# A nanobody against a DUF2779 domain-containing protein

The target was a DUF2779 domain-containing protein from Campylobacterales.

Target sequence: MTNKIINKTYIKTHTKLIRDYFSALTFPIYYLELSEVKQSEKKCSYFFYSLHIEYEDKSIEHKELDIVDNSDSHLTLAAILCKDIPNNVSILSSNIKMQKQIIKDLAIKYESLSPNLISIYENSKDLHCAFKETKEQF

Starting nanobody, numbered sequentially along the chain: QVQLQESGGGLVQAGGSLRLSCKASGIIFNDYLMTWYRQAPGKERELVALITDAGLAETVDSVKGRFTISRDNVQNTVYLEMNNLKPEDTAVYYCNAWNYNTGRQYWGQGTQVTVSS

Modelled complex:
């Protein structure tokens, strides 16, 4: 497999490796996947949004959305992020560079949402780092 | 089943104020991001303001400082308070409810706001 998708089975299988690598994680742990897909016909994008929340009792919640990007989808994405992800929580991402760039741009543009978005930005860590020694890829 | 009913539109002089309301029924209101859009004749529909169930609100730059969005989660109603209205604010204003979990949207029928010079 050249690509792996974060899902409940993957999280349960690797939770010890992940927690051993990231010394400051606290429950609940948020696994965020955020991607922007550009549409060539009209400089429009949509966002793929997937969130898994792992709790200390080992339960996992999941939600997944496609957010169509026109002039208003960026603000919609920002509102959803602020709704779903509290300040000062542990966040892991499989696509950290794109995710951080999207969140940074939103935080600059939408001042009232900026404190929560900055918290998401600052607390996001690269999940891939836990797997460098295993040659396994996300 | 699901209904969003806007009210409060009308004709107003430039510099005036209006308060729009949107009453929602048939949904679990706190599961929804509430948004106001507007569409002027011959223009694309544009987002004006949105508010989360927790009260986090944002407006677009063209109305910032003049428009305020709020919601009453007991009465299942979202409001748009519009101050210092300008002729370019003339449009049909639409209420939108967006489900946080599914992305499903519902739209109101719209209410006309006309700002005369």
């Amino acid at each position: 497999m050249t690509n792996k998708i974060i899902n409940k089975t993957y999280i349960k299988t690797h939770t010890k490796l992940i927690r051993d690598y990231f010394s400051a994680l606290t429950f609940p742990i948020y696994y965020l996947e955020l991607s922007e897909v550009k549409q060539s016909e009209k400089k429009c994008s949509y966002f793929f949004y997937s969130l898994h929340i792992e709790y200390e009792d080992k339960s996992i919640e999941h939600k997944e959305l496609d957010i169509v990007d026109n002039s208003d989808s960026h603000l919609t994405l920002a509102a959803i992020l602020c709704k779903d992800i509290p300040n000062n929580v542990s966040i892991l991402s499989s696509n950290i560079k794109m995710q951080k760039q999207i969140i940074k741009d939103l935080a600059i543009k939408y001042e009232s949402l900026s404190p929560n978005l900055i918290s998401i930005y600052e607390n996001s860590k690269d999940l891939h780092c836990a797997f460098k020694e295993t040659k396994e890829q996300f | 089943q699901v209904q969003l009913q806007e009210s409060g539109g009308g004709l107003v002089q430039a510099g005036g104020s209006l308060r729009l309301s949107c009453k929602a029924s048939g949904i679990i209101f706190n599961d929804y991001l509430m948004t106001w859009y507007r569409q002027a004749p011959g223009k694309e529909r544009e987002l004006v303001a949105l508010i989360t169930d927790a009260g986090l609100a944002e407006t677009v730059d063209s109305v910032k400082g003049r428009f305020t969005i709020s919601r009453d989660n007991v009465q299942n109603t979202v409001y748009l308070e519009m101050n210092n209205l300008k002729p370019e604010d003339t449009a049909v204003y639409y209420c939108n409810a967006w489900n946080y979990n599914t992305g499903r949207q519902y739209w109101g029928q719209g209410t006309q706001v006309t700002v005369s010079s």

Every structure and binding outcome described here was predicted by computation, and none was measured.

## The CDR loops near target Lys63 and Lys83

The first step changed the binder's aspartate 53 to histidine, in CDR2, and tyrosine 100 to isoleucine, in CDR3. The modelled interface was about as good as before, and the starting design remained the reference. Asp53 had formed a salt bridge with target Lys83, whereas histidine found no steady partner. Tyr100 had lain against the same lysine and hydrogen-bonded through its backbone to target Lys63. The nanobody now adopted a different pose, with Ile100 against target Cys82 and Asn116, so the tie said little about either residue's value in the original arrangement.

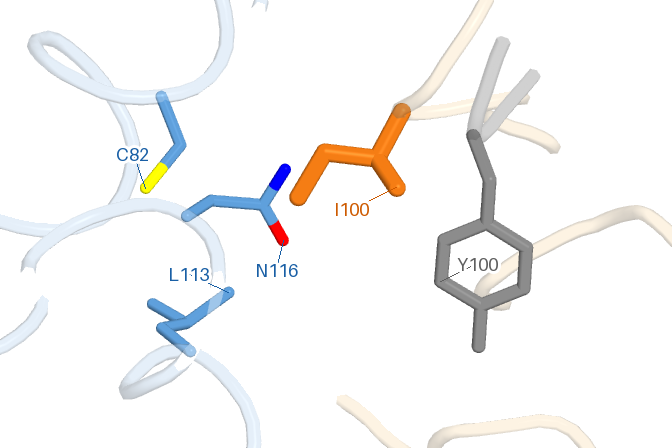
Tyrosine 100 to isoleucine near target Cys82, Leu113 and Asn116, with the old binder laid onto the new pose, the old side chain gray, the new one orange and target residues blue. Here and below, any dashes link polar atoms that lie close in one sampled model; some don't hold up in repeat predictions, and the text doesn't count them.

The next step combined alanine 54 to lysine, in CDR2, with asparagine 101 to aspartate, in CDR3. The modelled interface deteriorated, and both were dropped. Position 54 had no steady contact in either form, and Asp101 only grazed target Lys63 and Leu65, as asparagine had. The contacts did not explain the loss.

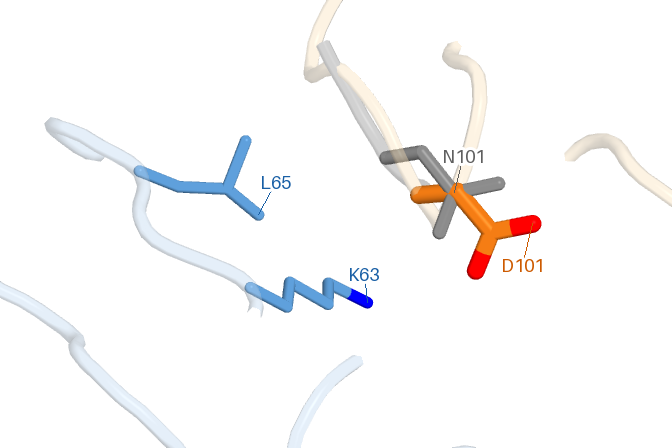
Asparagine 101 to aspartate beside target Lys63 and Leu65.

Changing tyrosine 100 to phenylalanine improved the modelled interface, and this design became the reference. Phe100 kept the backbone hydrogen bond to target Lys63 and the packing against Lys83, and it also reached Ile80. The substitution removed only a hydroxyl group, which suggested that a plain hydrocarbon ring better suited a surface formed by isoleucine and the aliphatic stem of lysine.

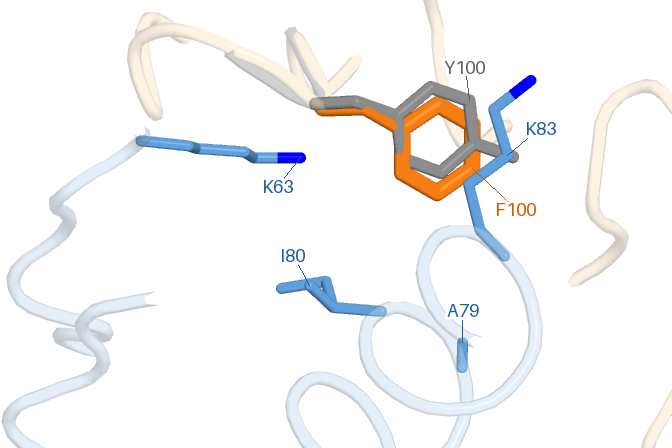
Tyrosine 100 to phenylalanine among target Lys63, Ala79, Ile80 and Lys83.

## Position 58 and the flank of CDR3

Glutamate 58 to tyrosine, in CDR2, was paired with glycine 103 to isoleucine, in CDR3. The modelled interface deteriorated sharply, and the pair was discarded. Glu58 had packed against target Leu75 and Tyr110 while hydrogen-bonding to Ser112, including its backbone. Tyrosine touched Tyr110 and Ser112 but made no such bonds. Ile103 reached target Thr76, where glycine had merely brushed Leu65.

The pose also shifted. Binder Tyr37 switched its hydrogen bond from target Asp69 to Asp72, and binder Leu50 and Trp98 lost target Ala79 and Leu65, respectively. New contacts, including a salt bridge from binder Lys64 to target Glu111, evidently did not compensate. Either enlarged side chain could have caused the displacement.

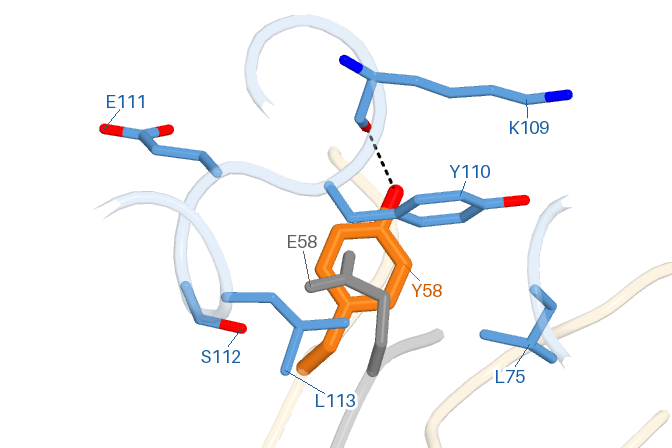
Glutamate 58 to tyrosine near target Leu75 and the stretch from Lys109 to Leu113.

With glycine 103 changed to alanine, the modelled interface was essentially unchanged, so the reference stood. Alanine grazed target Leu65 just as glycine had. There appeared to be room for a methyl group, but little for it to grip.

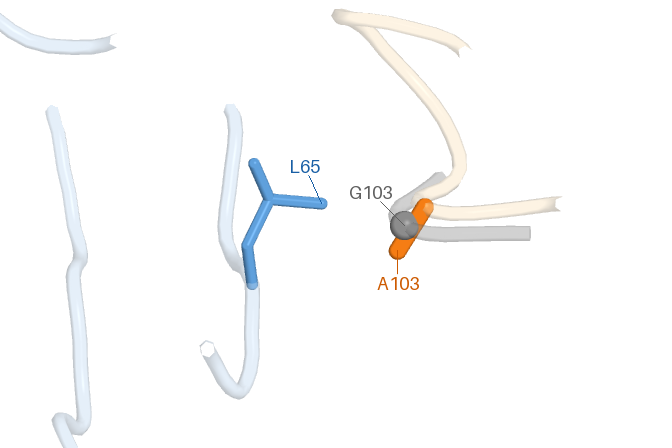
Glycine 103 to alanine beside target Leu65.

Asparagine 101 to aspartate, now made alone, left the modelled interface about level and was not retained. A glancing contact with target Lys63 and Leu65 became a salt bridge to Lys63, while binder Phe100 lost touch with target Ile80. The two effects may have cancelled, and exposed ion pairs often add little because water already solvates both charges. The result cast suspicion on Lys54 in the earlier pairing, although the reference had since changed.

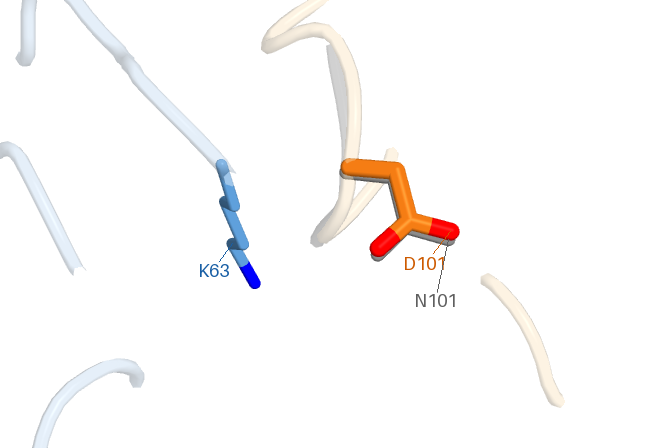
Asparagine 101 to aspartate beside target Lys63.

A further step changed asparagine 30 to lysine, in CDR1, and asparagine 101 to glutamate. The modelled interface neither improved nor deteriorated appreciably, and the reference was kept. Lys30 gave up asparagine's faint contact with target Lys83. Glu101 rested against target Lys63 without a salt bridge, and binder Phe100 again lost target Ile80. Opposite charges placed close together thus did not guarantee an ion pair.

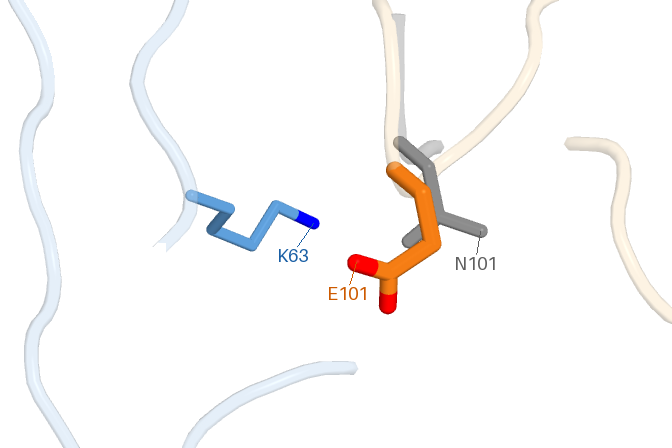
Asparagine 101 to glutamate beside target Lys63.

## CDR2 against target Ser112 and Leu113

Shortening glutamate 58 to aspartate made the modelled interface deteriorate, and glutamate stayed. Asp58 still packed against target Leu75 and Tyr110, but the hydrogen bonds to Ser112 disappeared. Binder Tyr37 also lost its bond to target Asp69, and binder Trp98 its contact with target Ile67. Since the charge was preserved, the likely problem was reach: the carboxylate sat on a chain shorter by one methylene.

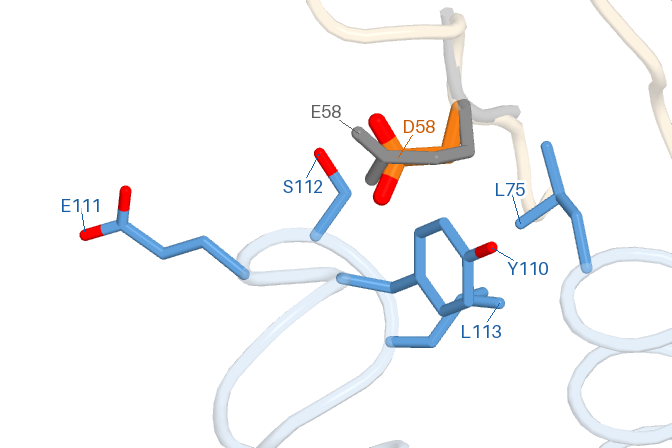
Glutamate 58 to aspartate near target Leu75 and Tyr110 through Leu113.

When leucine 56, also in CDR2, was changed to phenylalanine, the modelled interface deteriorated severely and the substitution was rejected. Both side chains lay against target Leu113, so the ring gained no new partner. Farther away, the bond from binder Tyr37 to target Asp69 and the packing of binder Trp98 on target Ile67 were lost. A larger, rigid side chain may have disturbed how the whole nanobody sat.

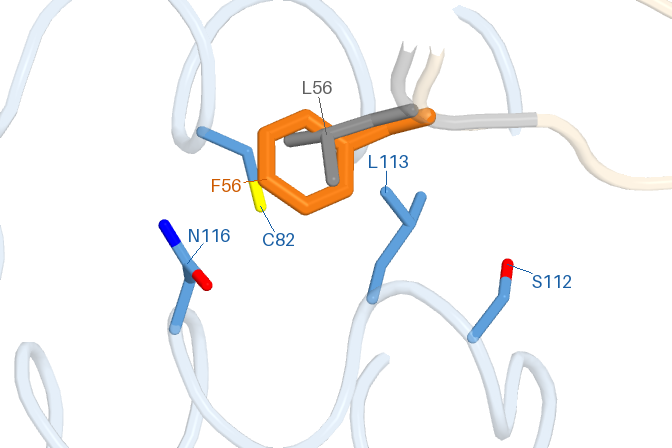
Leucine 56 to phenylalanine near target Cys82, Ser112, Leu113 and Asn116.

## CDR3 and CDR2 along the target helix from Leu75 to Lys83

Tryptophan 98 to arginine, in CDR3, came together with asparagine 101 to aspartate. The modelled interface improved, and both entered the reference. Trp98 had spread across target Leu65, Ile67, Thr76 and Ile80, of which arginine kept only Thr76. Asp101 formed its salt bridge with target Lys63, though it also lay near the like charge of target Asp84. Binder Tyr37 gained packing against target Asp69, while binder Phe100 lost target Ile80.

Asp101 alone had made no clear difference to the same reference, so the gain seemed to require Arg98, by itself or in combination. Why less hydrophobic contact should help was not evident from the contacts.

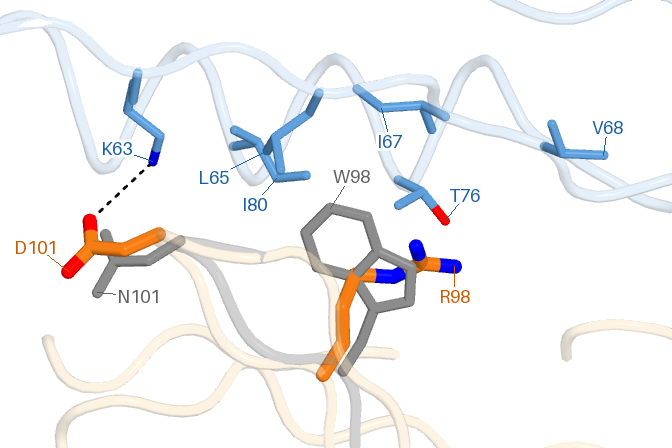
Tryptophan 98 to arginine and asparagine 101 to aspartate near target Lys63, Leu65, Ile67, Val68, Thr76 and Ile80.

Leucine 33 to histidine, in CDR1, and leucine 50 to isoleucine, in CDR2, followed. The modelled interface deteriorated drastically, and neither was kept. Both leucines had covered target Ala79, with Leu50 also touching Leu75. After the change, the nanobody could not be placed reliably, so no new contacts could be read. A polar ring or a branch closer to the backbone might each have spoiled the fit against this nonpolar helix face.

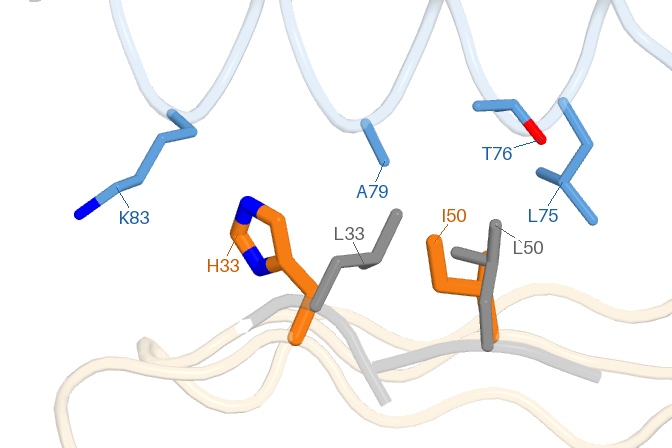
Leucine 50 to isoleucine and leucine 33 to histidine near target Leu75, Thr76, Ala79 and Lys83.

Another step changed glutamate 58 to glutamine and phenylalanine 100 to glutamine. The modelled interface underwent a large deterioration, leaving the reference in place. Gln58 preserved the packing on target Leu75 and Tyr110 and a hydrogen bond to Ser112. Gln100 kept the backbone bond to target Lys63 and touched Ile80 as well as Lys83. Binder Lys64 gained a salt bridge to target Glu111, and binder Tyr37 lost its packing on target Asp69.

Such similar contacts hardly accounted for the result. Neutralizing the carboxylate or exchanging a hydrophobic ring for a polar amide could each have been costly.

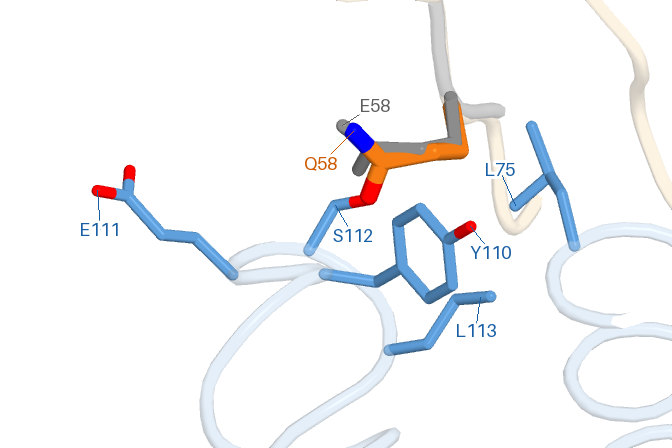
Glutamate 58 to glutamine near target Leu75 and Tyr110 through Leu113.

Within CDR2, threonine 52 to isoleucine was combined with alanine 54 to serine. The modelled interface improved, and the pair was carried into the reference. Thr52 had touched target Ala79, and isoleucine extended that contact to Lys83. Ser54, like alanine, had no steady partner. Binder Leu56 gained target Cys82, Glu58 gained Leu113, and Arg98 formed a hydrogen bond to the backbone of Val68. Binder Ala57 lost its backbone bond to target Ser112, and Asp101 was no longer close to target Asp84.

Added nonpolar surface against the helix was a plausible explanation, but neither substitution was tested alone.

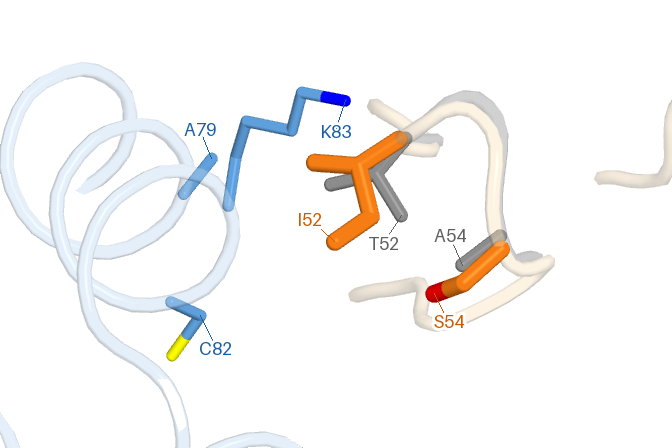
Threonine 52 to isoleucine and alanine 54 to serine near target Ala79, Cys82 and Lys83.

## Around the rim of the interface

Asparagine 30 to isoleucine brought no real change in the modelled interface and was not adopted. Asparagine had only skimmed target Lys83, and isoleucine made no steady contact. As with lysine earlier, this CDR1 position seemed too peripheral to matter much.

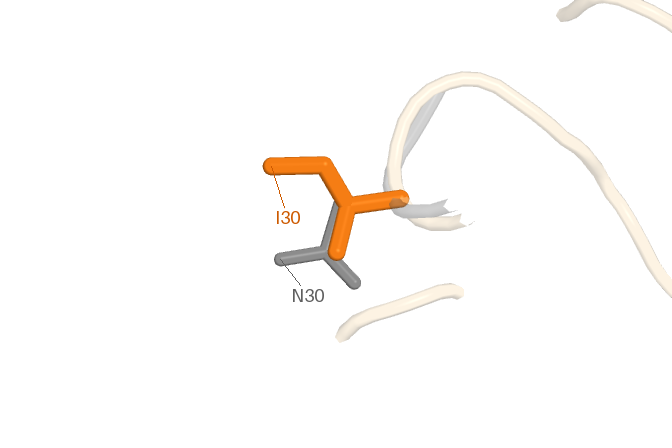
Asparagine 30 to isoleucine, with no target residue close enough to be drawn.

Leucine 56 to tyrosine was then tried with threonine 102 to asparagine, in CDR3. The modelled interface deteriorated greatly, and both were set aside. Leucine had spanned target Cys82 and Leu113, whereas tyrosine held only Leu113. Position 102 grazed target Leu65 in either form. Binder Arg98 lost its bond to target Val68, although Ala57 regained target Ser112 and Phe100 regained target Ile80. Given the earlier result with phenylalanine, the ring at 56 was the likelier cause.

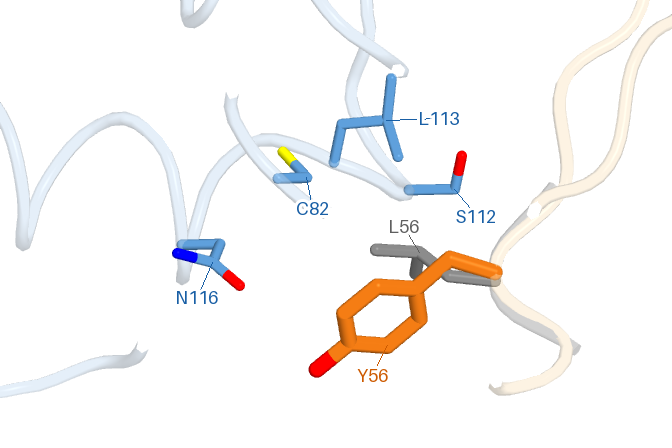
Leucine 56 to tyrosine near target Cys82, Ser112, Leu113 and Asn116.

For threonine 102 to valine together with glycine 103 to glutamate, the outcome was a steep deterioration of the modelled interface, and the reference held. Both positions lost their slight contact with target Leu65. Binder Tyr37 parted from target Asp69, and binder Asp53 stopped packing on target Lys83. Binder Phe100 picked up target Leu65 and Thr76, and binder Asn30 made a backbone bond to target Lys83. These scattered changes suggested that residues with little direct contact could still influence the shape of CDR3 and the seating of the nanobody.

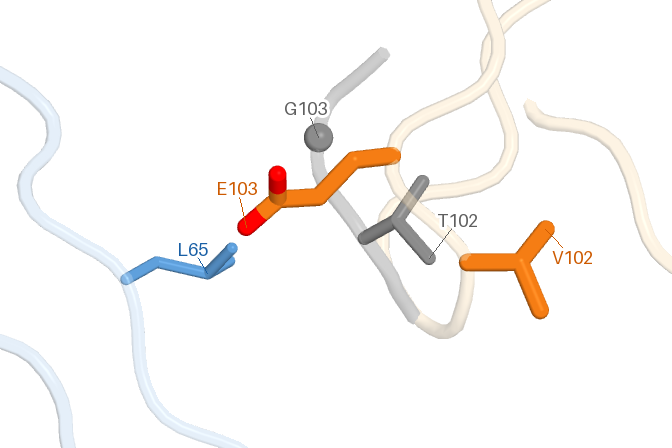
Threonine 102 to valine and glycine 103 to glutamate near target Leu65.

Arginine 98 to tyrosine, accompanied by asparagine 99 to histidine, left the modelled interface much as it was, and neither was carried forward. Tyr98 kept target Thr76 and added Ile80, but lacked arginine's hydrogen bond to the backbone of Val68. Position 99 had no steady contact before or after. Packing may have replaced the polar bond, implying that a positive charge at 98 was not essential.

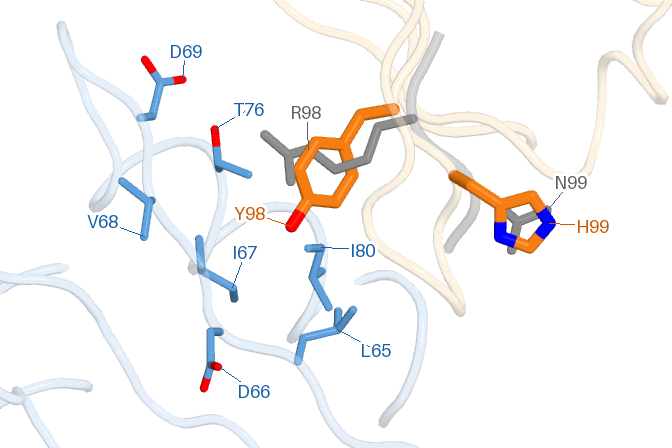
Arginine 98 to tyrosine and asparagine 99 to histidine near target Leu65 through Asp69, Thr76 and Ile80.

On changing alanine 57 to threonine, in CDR2, the modelled interface deteriorated, so alanine was retained. Alanine had lightly touched target Ser112 and Leu113, and threonine made a backbone hydrogen bond to Ser112. Binder Phe100 gained target Ile80, but neighbouring the substitution, binder Leu56 lost target Cys82. The branched side chain may have repositioned the loop at the expense of that packing.

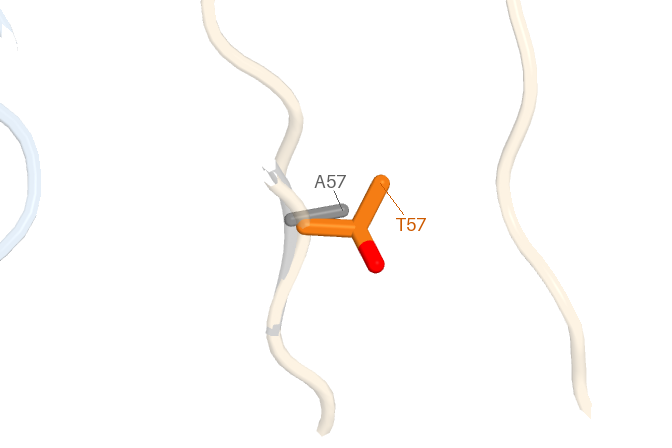
Alanine 57 to threonine, with no target residue close enough to be drawn.

## The interface as a whole

The best design overall carried threonine 52 to isoleucine, alanine 54 to serine, tryptophan 98 to arginine, tyrosine 100 to phenylalanine and asparagine 101 to aspartate. Its modelled interface was greatly improved over the start and was predicted with confidence.

Final nanobody: QVQLQESGGGLVQAGGSLRLSCKASGIIFNDYLMTWYRQAPGKERELVALIIDSGLAETVDSVKGRFTISRDNVQNTVYLEMNNLKPEDTAVYYCNARNFDTGRQYWGQGTQVTVSS

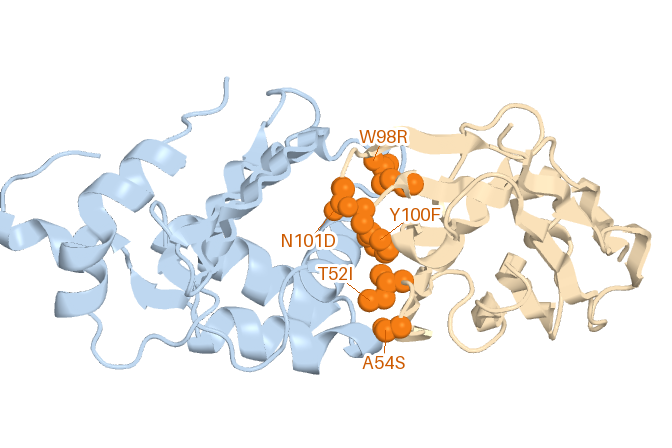
The whole final complex, with the target pale blue, the binder pale orange and side chains that differ from the start as orange spheres.

The predictions favored a binder that covered target Leu75, Ala79, Cys82, Lys83 and Leu113 with aliphatic side chains, supplied here by Leu33, Leu50, Ile52 and Leu56. They preferred phenylalanine to tyrosine at binder position 100, against target Lys83, and glutamate at 58, long enough to hydrogen-bond to the backbone of target Glu111 and Ser112. Position 98, over target Thr76, accepted arginine or, alongside His99, tyrosine. Binder Asp53 and Asp101 paired with target Lys83 and Lys63, though neither bridge was shown to be decisive. In the framework, Tyr37 bonded to target Asp69, a link missing from several poorer designs, and the backbone of Leu47 bonded to target Ser71.

The predictions disfavored aromatic rings at binder position 56, a shorter acid at 58 and threonine at 57. From paired substitutions only, they also argued against changing Leu33 and Leu50 together, removing the charge at 58, or placing anything larger than alanine at 103. Throughout, they favored side chains that fitted without unsettling the rest of the interface over those that simply added a contact.